# Shaping an antibody against an archaeal DUF2283 protein

The target, a DUF2283 domain-containing protein from Archaea: MEATVENVDKLDVAYDKQRDVLYISFGEPREADESKLTENDIVVRYRHGKVVGLTIISFSKRLPPEH

The starting antibody Fv: VH: QVQLVQSGAEVKKPGSSVKVSCKASGGNFRSYAIGWVRQAPGQGLEWVGSVLPAVDLTNYARKFQGRVTITADKSSNIAYMELTSLRFEDTAVYYCARKFEEEEEEEDGYYYKRKEVWGQGTTVTVSS VL: QSALTQPPSASGSPGQSVTISCTGTYNDFGRYNTVSWYQQHAGKVPKLMIFEASERASGVPDRFSGSKSGNTASLTVSGLQAEDEADYYCSSSNAFNEAPVFGGGTKLTVL

Here is the predicted structure of the unmutated complex.
Amino acid sequence: MEATVENVDKLDVAYDKQRDVLYISFGEPREADESKLTENDIVVRYRHGKVVGLTIISFSKRLPPEH
Amino acid sequence: QVQLVQSGAEVKKPGSSVKVSCKASGGNFRSYAIGWVRQAPGQGLEWVGSVLPAVDLTNYARKFQGRVTITADKSSNIAYMELTSLRFEDTAVYYCARKFEEEEEEEDGYYYKRKEVWGQGTTVTVSS
Amino acid sequence: QSALTQPPSASGSPGQSVTISCTGTYNDFGRYNTVSWYQQHAGKVPKLMIFEASERASGVPDRFSGSKSGNTASLTVSGLQAEDEADYYCSSSNAFNEAPVFGGGTKLTVL
Repeated sequence: MEATVENVDKLDVAYDKQRDVLYISFGEPREADESKLTENDIVVRYRHGKVVGLTIISFSKRLPPEH
Repeated sequence: QVQLVQSGAEVKKPGSSVKVSCKASGGNFRSYAIGWVRQAPGQGLEWVGSVLPAVDLTNYARKFQGRVTITADKSSNIAYMELTSLRFEDTAVYYCARKFEEEEEEEDGYYYKRKEVWGQGTTVTVSS
Repeated sequence: QSALTQPPSASGSPGQSVTISCTGTYNDFGRYNTVSWYQQHAGKVPKLMIFEASERASGVPDRFSGSKSGNTASLTVSGLQAEDEADYYCSSSNAFNEAPVFGGGTKLTVL
């Protein structure tokens, strides 16, 4: 799979605690016109064929447990 | 050609449940969220909730949390909205909708234009 | 959350311009939210007119324009025509989860 990602050095992050979903935006948050599930339950959000963000489902369960 | 076709009108008693279907044709069912909006007689638009079929990620308006369930059947390309514990004020037309963008050629170049497709609406009447 | 505030009605004569306002809270118009405008003729399904505050949807004439400043979005209809008589709704939607909140609607009358 090949995708164009812009603004990788400028992240904006929002966490939805009720749904346990982490949203990552590359640059200013933009609405997606297409979303695709990758393996490991990470959704890639596209706009006009470019990656604009990620939606990470079950985020807290991906964190390693502490001691 | 993207189309959304909804199930027919329903008459229900208070306290019962209704399940409205929304069959999508054309486009990629899994990749675009399907939203549900209702409109009571003589009233404005009110968002109920949505589902992103690719991952079954739902989002419900706070007013409906606990009473609404929105699902998507990816094998049939049908989304469902079920509303329980019906009240008289739930009488409304229920619409499903989805948005997408298509590239369109115009005189001075190509532009992405937003399109929204709305189902025809499903009238739900709650009466005793 | 709260509904967005719109005037209940607006009017204008053919050929004039009318602006409909839509006011929300800081969260309704923050960096994570985008604004849309819908037109609905009596008995018809809503039609998207403006998205991302100022972009026209497919097939929408350029006499419809939108803008946003602070906690207020505006829809301007120039060159008013009889067919523009309809209800107009604004909405604010979170760009991440697309959870719109609608305004109460404005009935536009063409005199």

The site spanned several target strands and their connecting loops. It was rich in charge, including Asp12, Glu28, Glu31, Asp33 and Arg47, with less polar patches around Tyr23 and Pro29 and around Leu37, Val43 and Ile57.

Every structure and outcome here came from computation, and none from an experiment. Antibody residues are marked heavy or light, and numbering runs sequentially along each chain instead of following an antibody scheme.

## Heavy CDR-H1 and the target's loop around Pro29

The first candidate, heavy A33S, was predicted to bind about as well as the starting design. Neither alanine nor serine made a lasting contact with the target, so the added hydroxyl had no evident partner there. The starting design remained the running best.

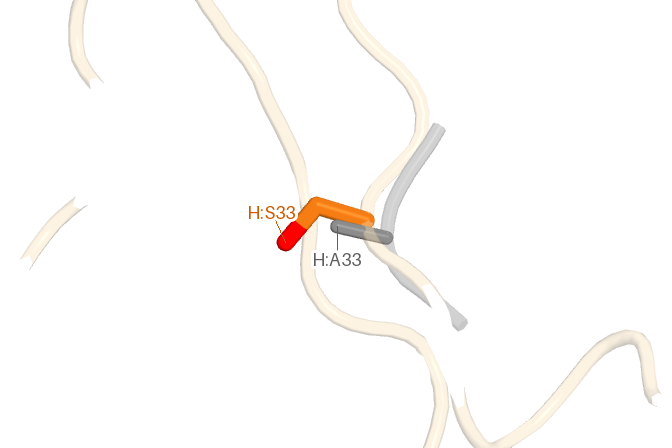
Heavy A33S, with the old side chain gray and the new one orange; target residues, blue in other close-ups, are too distant to appear. Throughout, dashed lines are the polar contacts of just the one model drawn; the text follows the consensus of the predictions, so the two can differ.

In silico, light A95V/F96W raised the expected affinity and became the running best. In CDR-L3, light Val95 kept alanine's contacts with target Pro29, Arg30 and Glu31, along with a backbone hydrogen bond to target Arg45. Light Trp96 still lay against target Ala14, Tyr23 and Pro29, but left Arg45 and formed a hydrogen bond to Ser25.

Nearby, light Arg31 settled against target Pro29, while light Thr34 lost its hydrogen bond to target Glu31. The larger side chains may have filled this region better, though neither change could be credited separately.

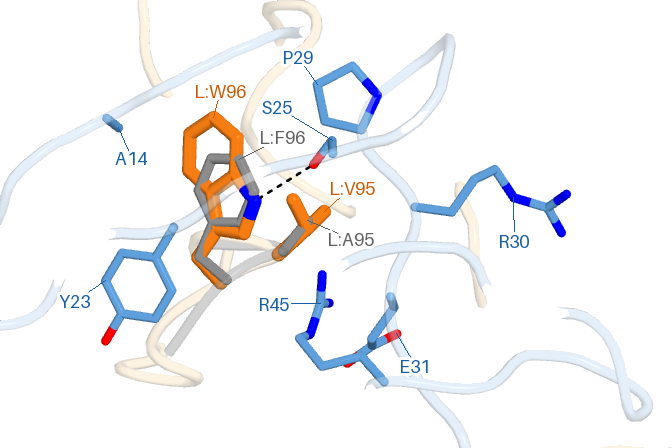
Light A95V/F96W among target Ala14, Tyr23, Ser25, Pro29, Arg30, Glu31 and Arg45.

With heavy K99Y/light R31N, modelled binding weakened, and the pair was dropped. Heavy Lys99 had formed a salt bridge with target Glu31; tyrosine instead hydrogen-bonded to the backbone of target Ala32 and rested on Asp33. Light Arg31 had bridged to target Asp12 and Glu28, whereas asparagine only grazed Pro29. Both changes took positive charge away from an acidic surface, a likely reason for the loss.

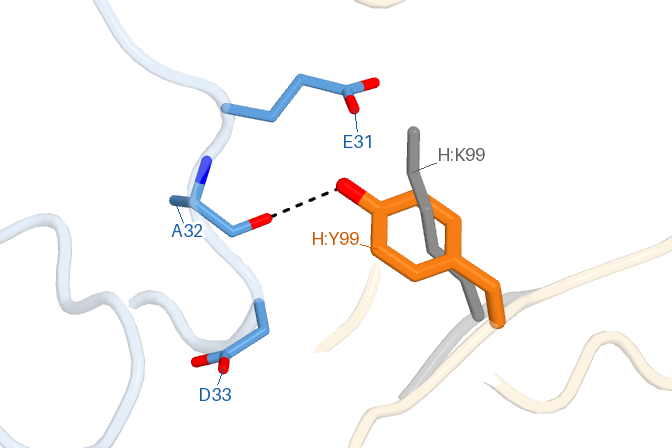
Heavy K99Y beside target Glu31, Ala32 and Asp33.

With heavy Y32H, the antibody was predicted to bind more avidly, giving a new running best. Tyrosine had leaned on target Asp33 and Glu34, while the smaller histidine made a hydrogen bond to the Asp33 backbone. A directed polar contact apparently suited this acidic stretch better than a broad aromatic one.

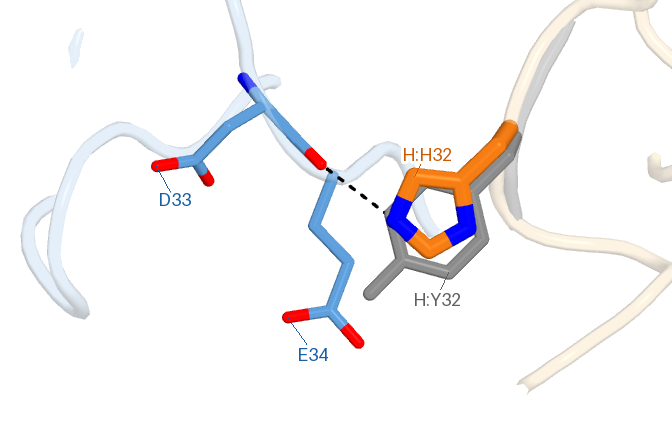
Heavy Y32H next to target Asp33 and Glu34.

## The charged surface from Asp12 to Arg47

The next change was heavy Y112T/light R31S, and the computed hold on the target was far looser. Threonine preserved the heavy chain's contact with target His48. Light Ser31, however, lost the salt bridges to target Asp12 and Glu28 and scarcely reached Pro29, and light Glu52 ended up near the similarly charged target Glu31. Losing the arginine was again a plausible cause, but again it was not the only change.

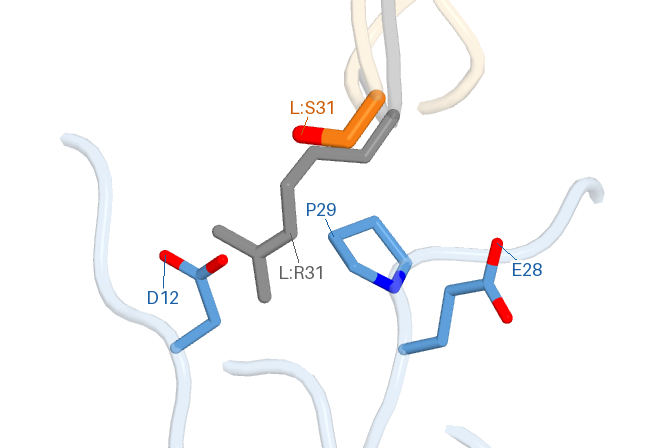
Light R31S with target Asp12, Glu28 and Pro29.

Against heavy R114S/light E52Q, the running best was predicted to be much the better binder. Heavy Arg114 had paired with target Glu31, and serine made no stable contact in its place. Light Glu52 had paired with target Arg30 and Arg47, while neutral glutamine merely brushed Arg47. Heavy Ser31 also lost a hydrogen bond to the target Ser35 backbone. This surface carries both signs of charge, and removing partners for both probably explained the drop.

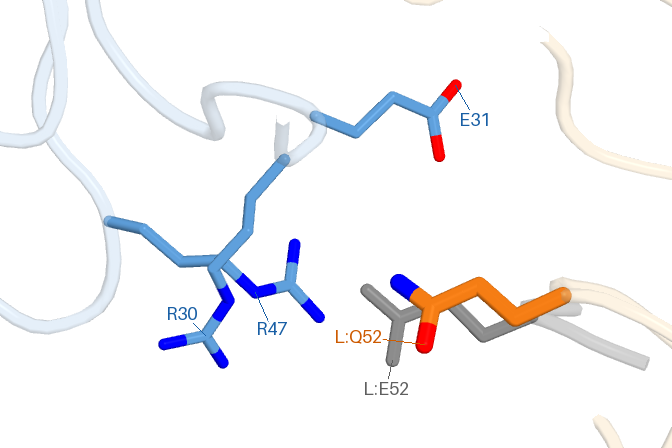
Light E52Q near target Arg30, Glu31 and Arg47.

Heavy E101K lowered the computed affinity. In CDR-H3, the glutamate had sat close to the negative target Asp33, while forming a salt bridge with target Arg47 and a hydrogen bond to His48. Lysine traded those bonds for salt bridges with target Asp33 and Glu34.

Heavy Leu52 also moved from target Ser35 to Val43, and heavy Ser31 lost a hydrogen bond to the Ser35 backbone. Relieving an apparent repulsion seemed to be worth less than the surrounding contacts it disturbed.

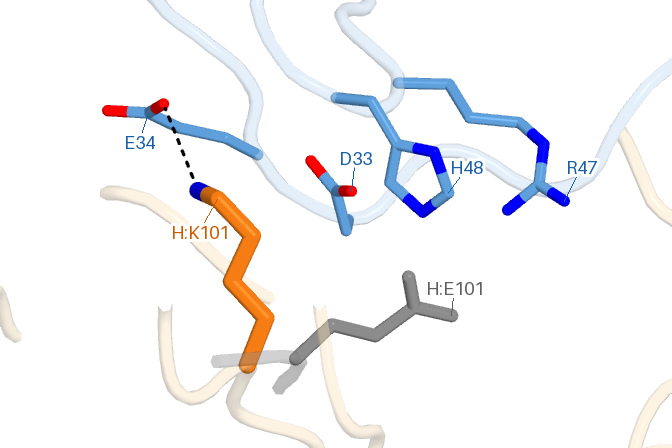
Heavy E101K among target Asp33, Glu34, Arg47 and His48.

## Heavy CDR-H2, CDR-H3 and their light-chain neighbours

With heavy L52F/R114V, predicted binding weakened sharply. Heavy Leu52 had rested on target Ser35, and heavy Arg114 had bridged to target Glu31. This candidate could not be placed reliably on the target, so its new contacts were unknown. Valine cannot supply a salt bridge and phenylalanine may have been too bulky, but both explanations remained guesses.

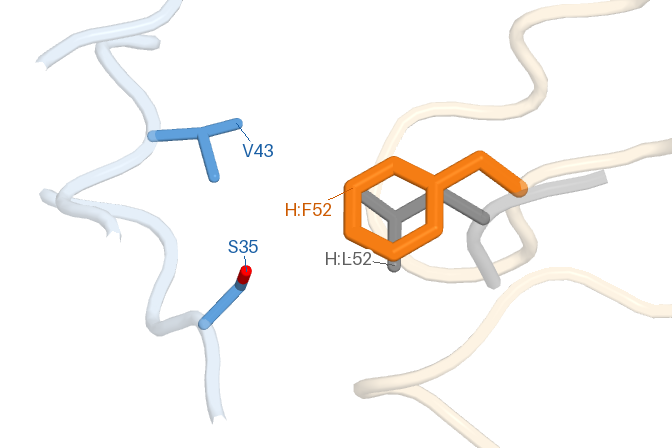
Heavy L52F with target Ser35 and Val43.

With heavy E101K/light N97L, the antibody was expected to bind far less avidly. Heavy Lys101 touched target Asp33 and paired with Glu34, again giving up Arg47 and His48, and heavy Leu52 came away from target Ser35. Light Leu97 made fuller contact with target Tyr23 than asparagine had. The lysine was already a liability alone, though the contacts did not clearly explain the larger fall.

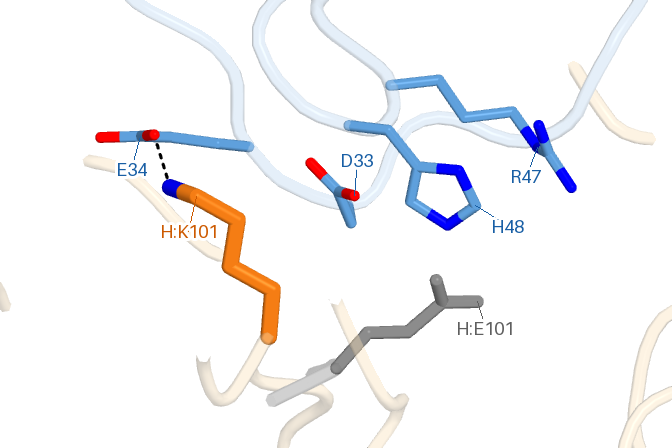
Heavy E101K in this candidate, alongside target Asp33, Glu34, Arg47 and His48.

Heavy N59D/light F51L left the modelled hold much looser. Heavy Asp59 kept asparagine's contact with target Arg19 and added a salt bridge, while light Trp96 gained contact with target Arg45. The only visible loss was a faint touch between light Phe51, a framework residue, and target Arg47. These contacts did not account for the result.

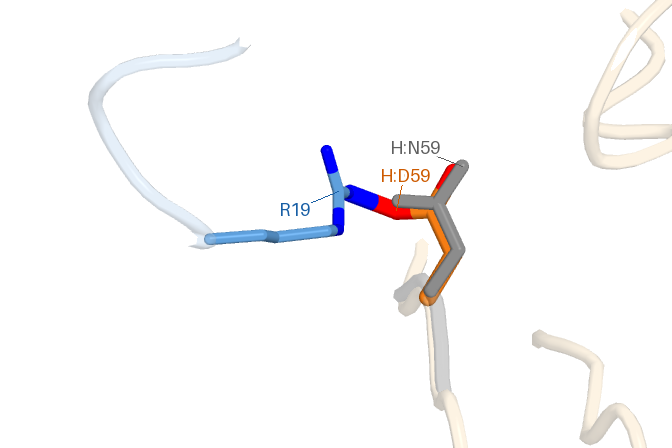
Heavy N59D beside target Arg19.

## CDR-H3 and the surface around target His48

Set against heavy Y112R, the running best remained the better predicted binder by a wide margin. Tyrosine had lain against target His48, whereas arginine found no steady partner, and light Glu52 came close to the negative target Glu31. A flexible, positive side chain was presumably a poor substitute for the ring at this histidine.

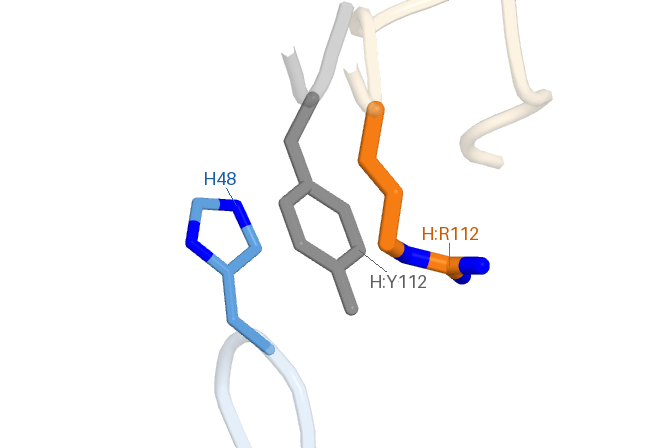
Heavy Y112R beside target His48.

In silico, heavy L52G/E101P lowered the predicted affinity. Glycine gave up leucine's contact with target Ser35, and proline still touched target Asp33 but lost glutamate's bonds to Arg47 and His48. The antibody shifted on the target, and heavy Val55 came off target Leu37 and Val43. Glycine loosens a backbone and proline restricts it, so either could have reshaped a loop.

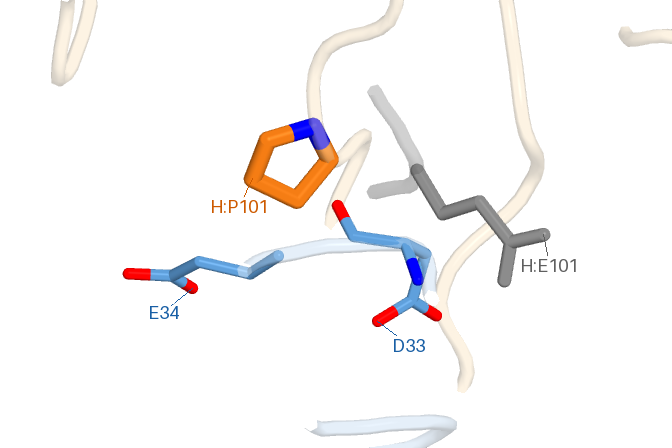
Heavy E101P near target Asp33 and Glu34, with the earlier antibody laid onto the new pose.

With heavy E101H/light Y32K, computed binding weakened greatly. Heavy His101 lay against target Asp33 and His48 without glutamate's salt bridge or hydrogen bond. Light Lys32 formed a salt bridge with target Asp12, replacing tyrosine's hydrogen bond there and its packing against Asp12 and Pro29. The new charge pair evidently failed to repay the combined losses.

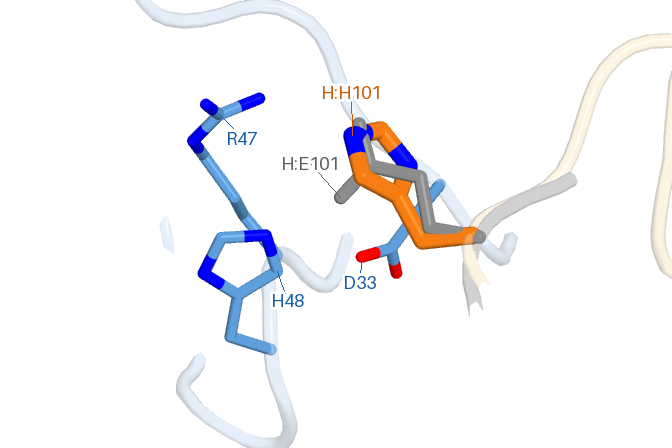
Heavy E101H with target Asp33, Arg47 and His48.

With heavy R114Y, the antibody was predicted to bind less avidly. Tyrosine only skimmed target Glu31 and Arg47. Made alone, this change suggested that arginine's salt bridge to target Glu31 outweighed the cost of sitting near the positive Arg47.

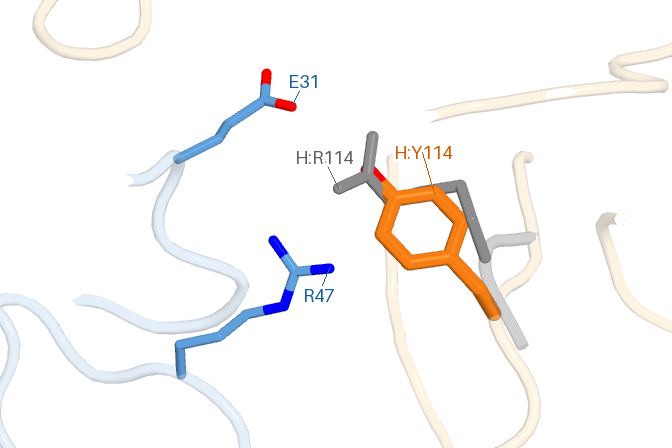
Heavy R114Y near target Glu31 and Arg47.

Then came heavy Y112D/R114P, whose predicted grip was far looser. Heavy Asp112 replaced the ring's packing against target His48 with a backbone hydrogen bond, and heavy Pro114 lost the link to target Glu31. Single changes at each position had already hurt, so both may have contributed. The running best still carried only light A95V/F96W and heavy Y32H.

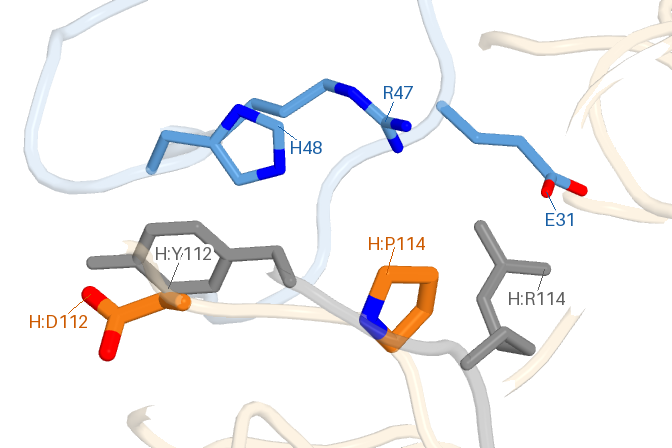
Heavy Y112D/R114P with target Glu31, Arg47 and His48.

## The target's strands around Tyr23 and Leu37

Heavy A33S/light W96F was predicted to outperform the running best, and replaced it. Heavy Ser33 again had no lasting target contact. Light Phe96, the original residue, kept target Ala14, Tyr23 and Pro29, giving up the Ser25 hydrogen bond and regaining Arg45.

Heavy A33S had been neutral in the starting design, which hinted that the smaller ring helped, but the background had since changed and the credit stayed uncertain. Tryptophan's hydrogen bond, at least, appeared dispensable.

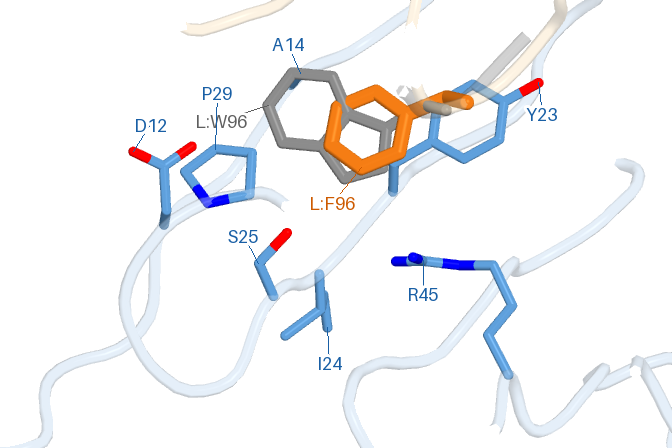
Light W96F among target residues including Ala14, Tyr23, Ser25, Pro29 and Arg45.

Light F96L/N97Q raised the computed affinity and became the running best. Of phenylalanine's partners, light Leu96 kept only target Tyr23. Light Gln97, a methylene longer than asparagine, turned a glancing approach to target Asp16 and Tyr23 into close packing. That reach may have compensated for the lost ring, although the two changes were not separated.

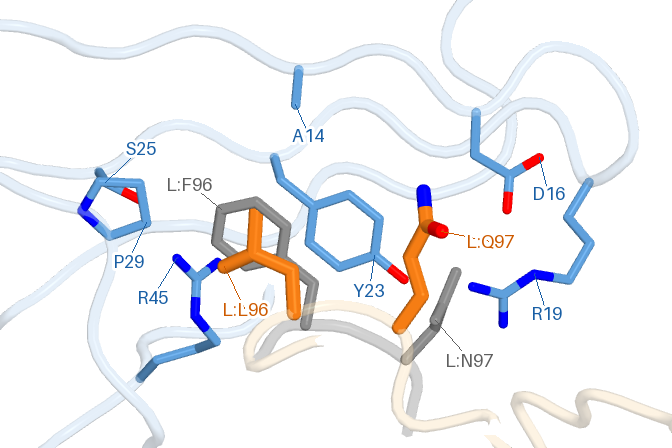
Light F96L/N97Q with target residues including Ala14, Asp16, Tyr23, Pro29 and Arg45.

With heavy V55I/E101Q, predicted binding held about steady, and the pair was not adopted. Heavy Ile55 kept target Leu37, Val43 and Ile57 and also reached Asp41. Heavy Gln101 lost the salt bridge to target Arg47, but retained the His48 hydrogen bond and replaced the repulsion from Asp33 with another hydrogen bond. Gains and losses may have cancelled.

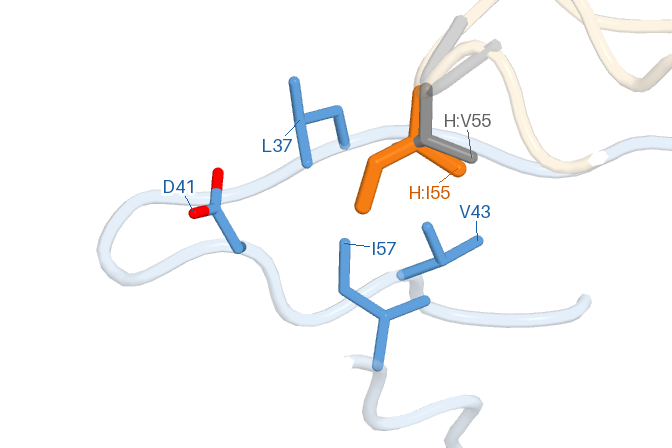
Heavy V55I against target Leu37, Asp41, Val43 and Ile57.

## What this target wants from a binder

The best design overall carried heavy Y32H/A33S and light A95V/F96L/N97Q. It was predicted to bind far better than the start, with a confidently modelled interface.

Its sequence: VH: QVQLVQSGAEVKKPGSSVKVSCKASGGNFRSHSIGWVRQAPGQGLEWVGSVLPAVDLTNYARKFQGRVTITADKSSNIAYMELTSLRFEDTAVYYCARKFEEEEEEEDGYYYKRKEVWGQGTTVTVSS VL: QSALTQPPSASGSPGQSVTISCTGTYNDFGRYNTVSWYQQHAGKVPKLMIFEASERASGVPDRFSGSKSGNTASLTVSGLQAEDEADYYCSSSNVLQEAPVFGGGTKLTVL

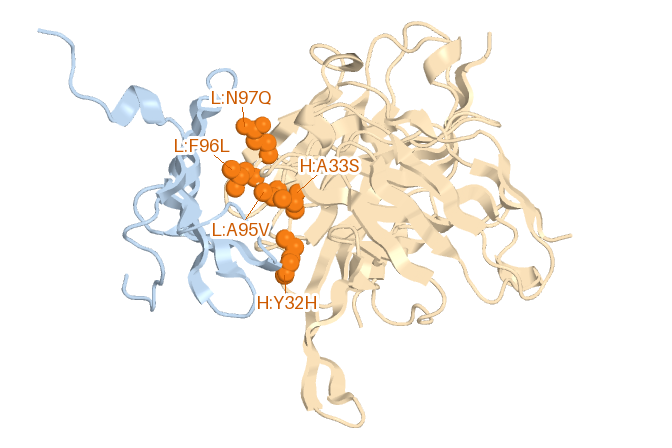
The final complex, with the target pale blue, the antibody pale orange and side chains that differ from the start shown as orange spheres.

The predictions favored positive side chains facing the target's acids: heavy Lys99 and Arg114 at target Glu31, and light Arg31 at target Asp12 and Glu28. Of these, only heavy Arg114 was tested alone. Near target Arg47 and His48, they favored keeping light Glu52, the ring of heavy Tyr112, and a hydrogen-bonding residue at heavy position 101, either glutamate or possibly glutamine.

Around those charges, the preferred design used heavy Ser31 and His32 to hydrogen-bond to the target's backbone, heavy Val55 to cover the hydrophobic patch at target Leu37, and light Tyr32 and Val95 to cover target Pro29. At target Tyr23, light Leu96 paired with the longer, polar light Gln97 served better than phenylalanine with asparagine.

The predictions disfavored candidates that stripped away those positive charges, put a positive residue at heavy position 101 or 112, or brought glycine or proline into the contact loops, although these last came only in paired changes. A new salt bridge was no guarantee: the candidates that gained one at heavy position 59 or 101, or at light position 32, were all predicted to bind less well.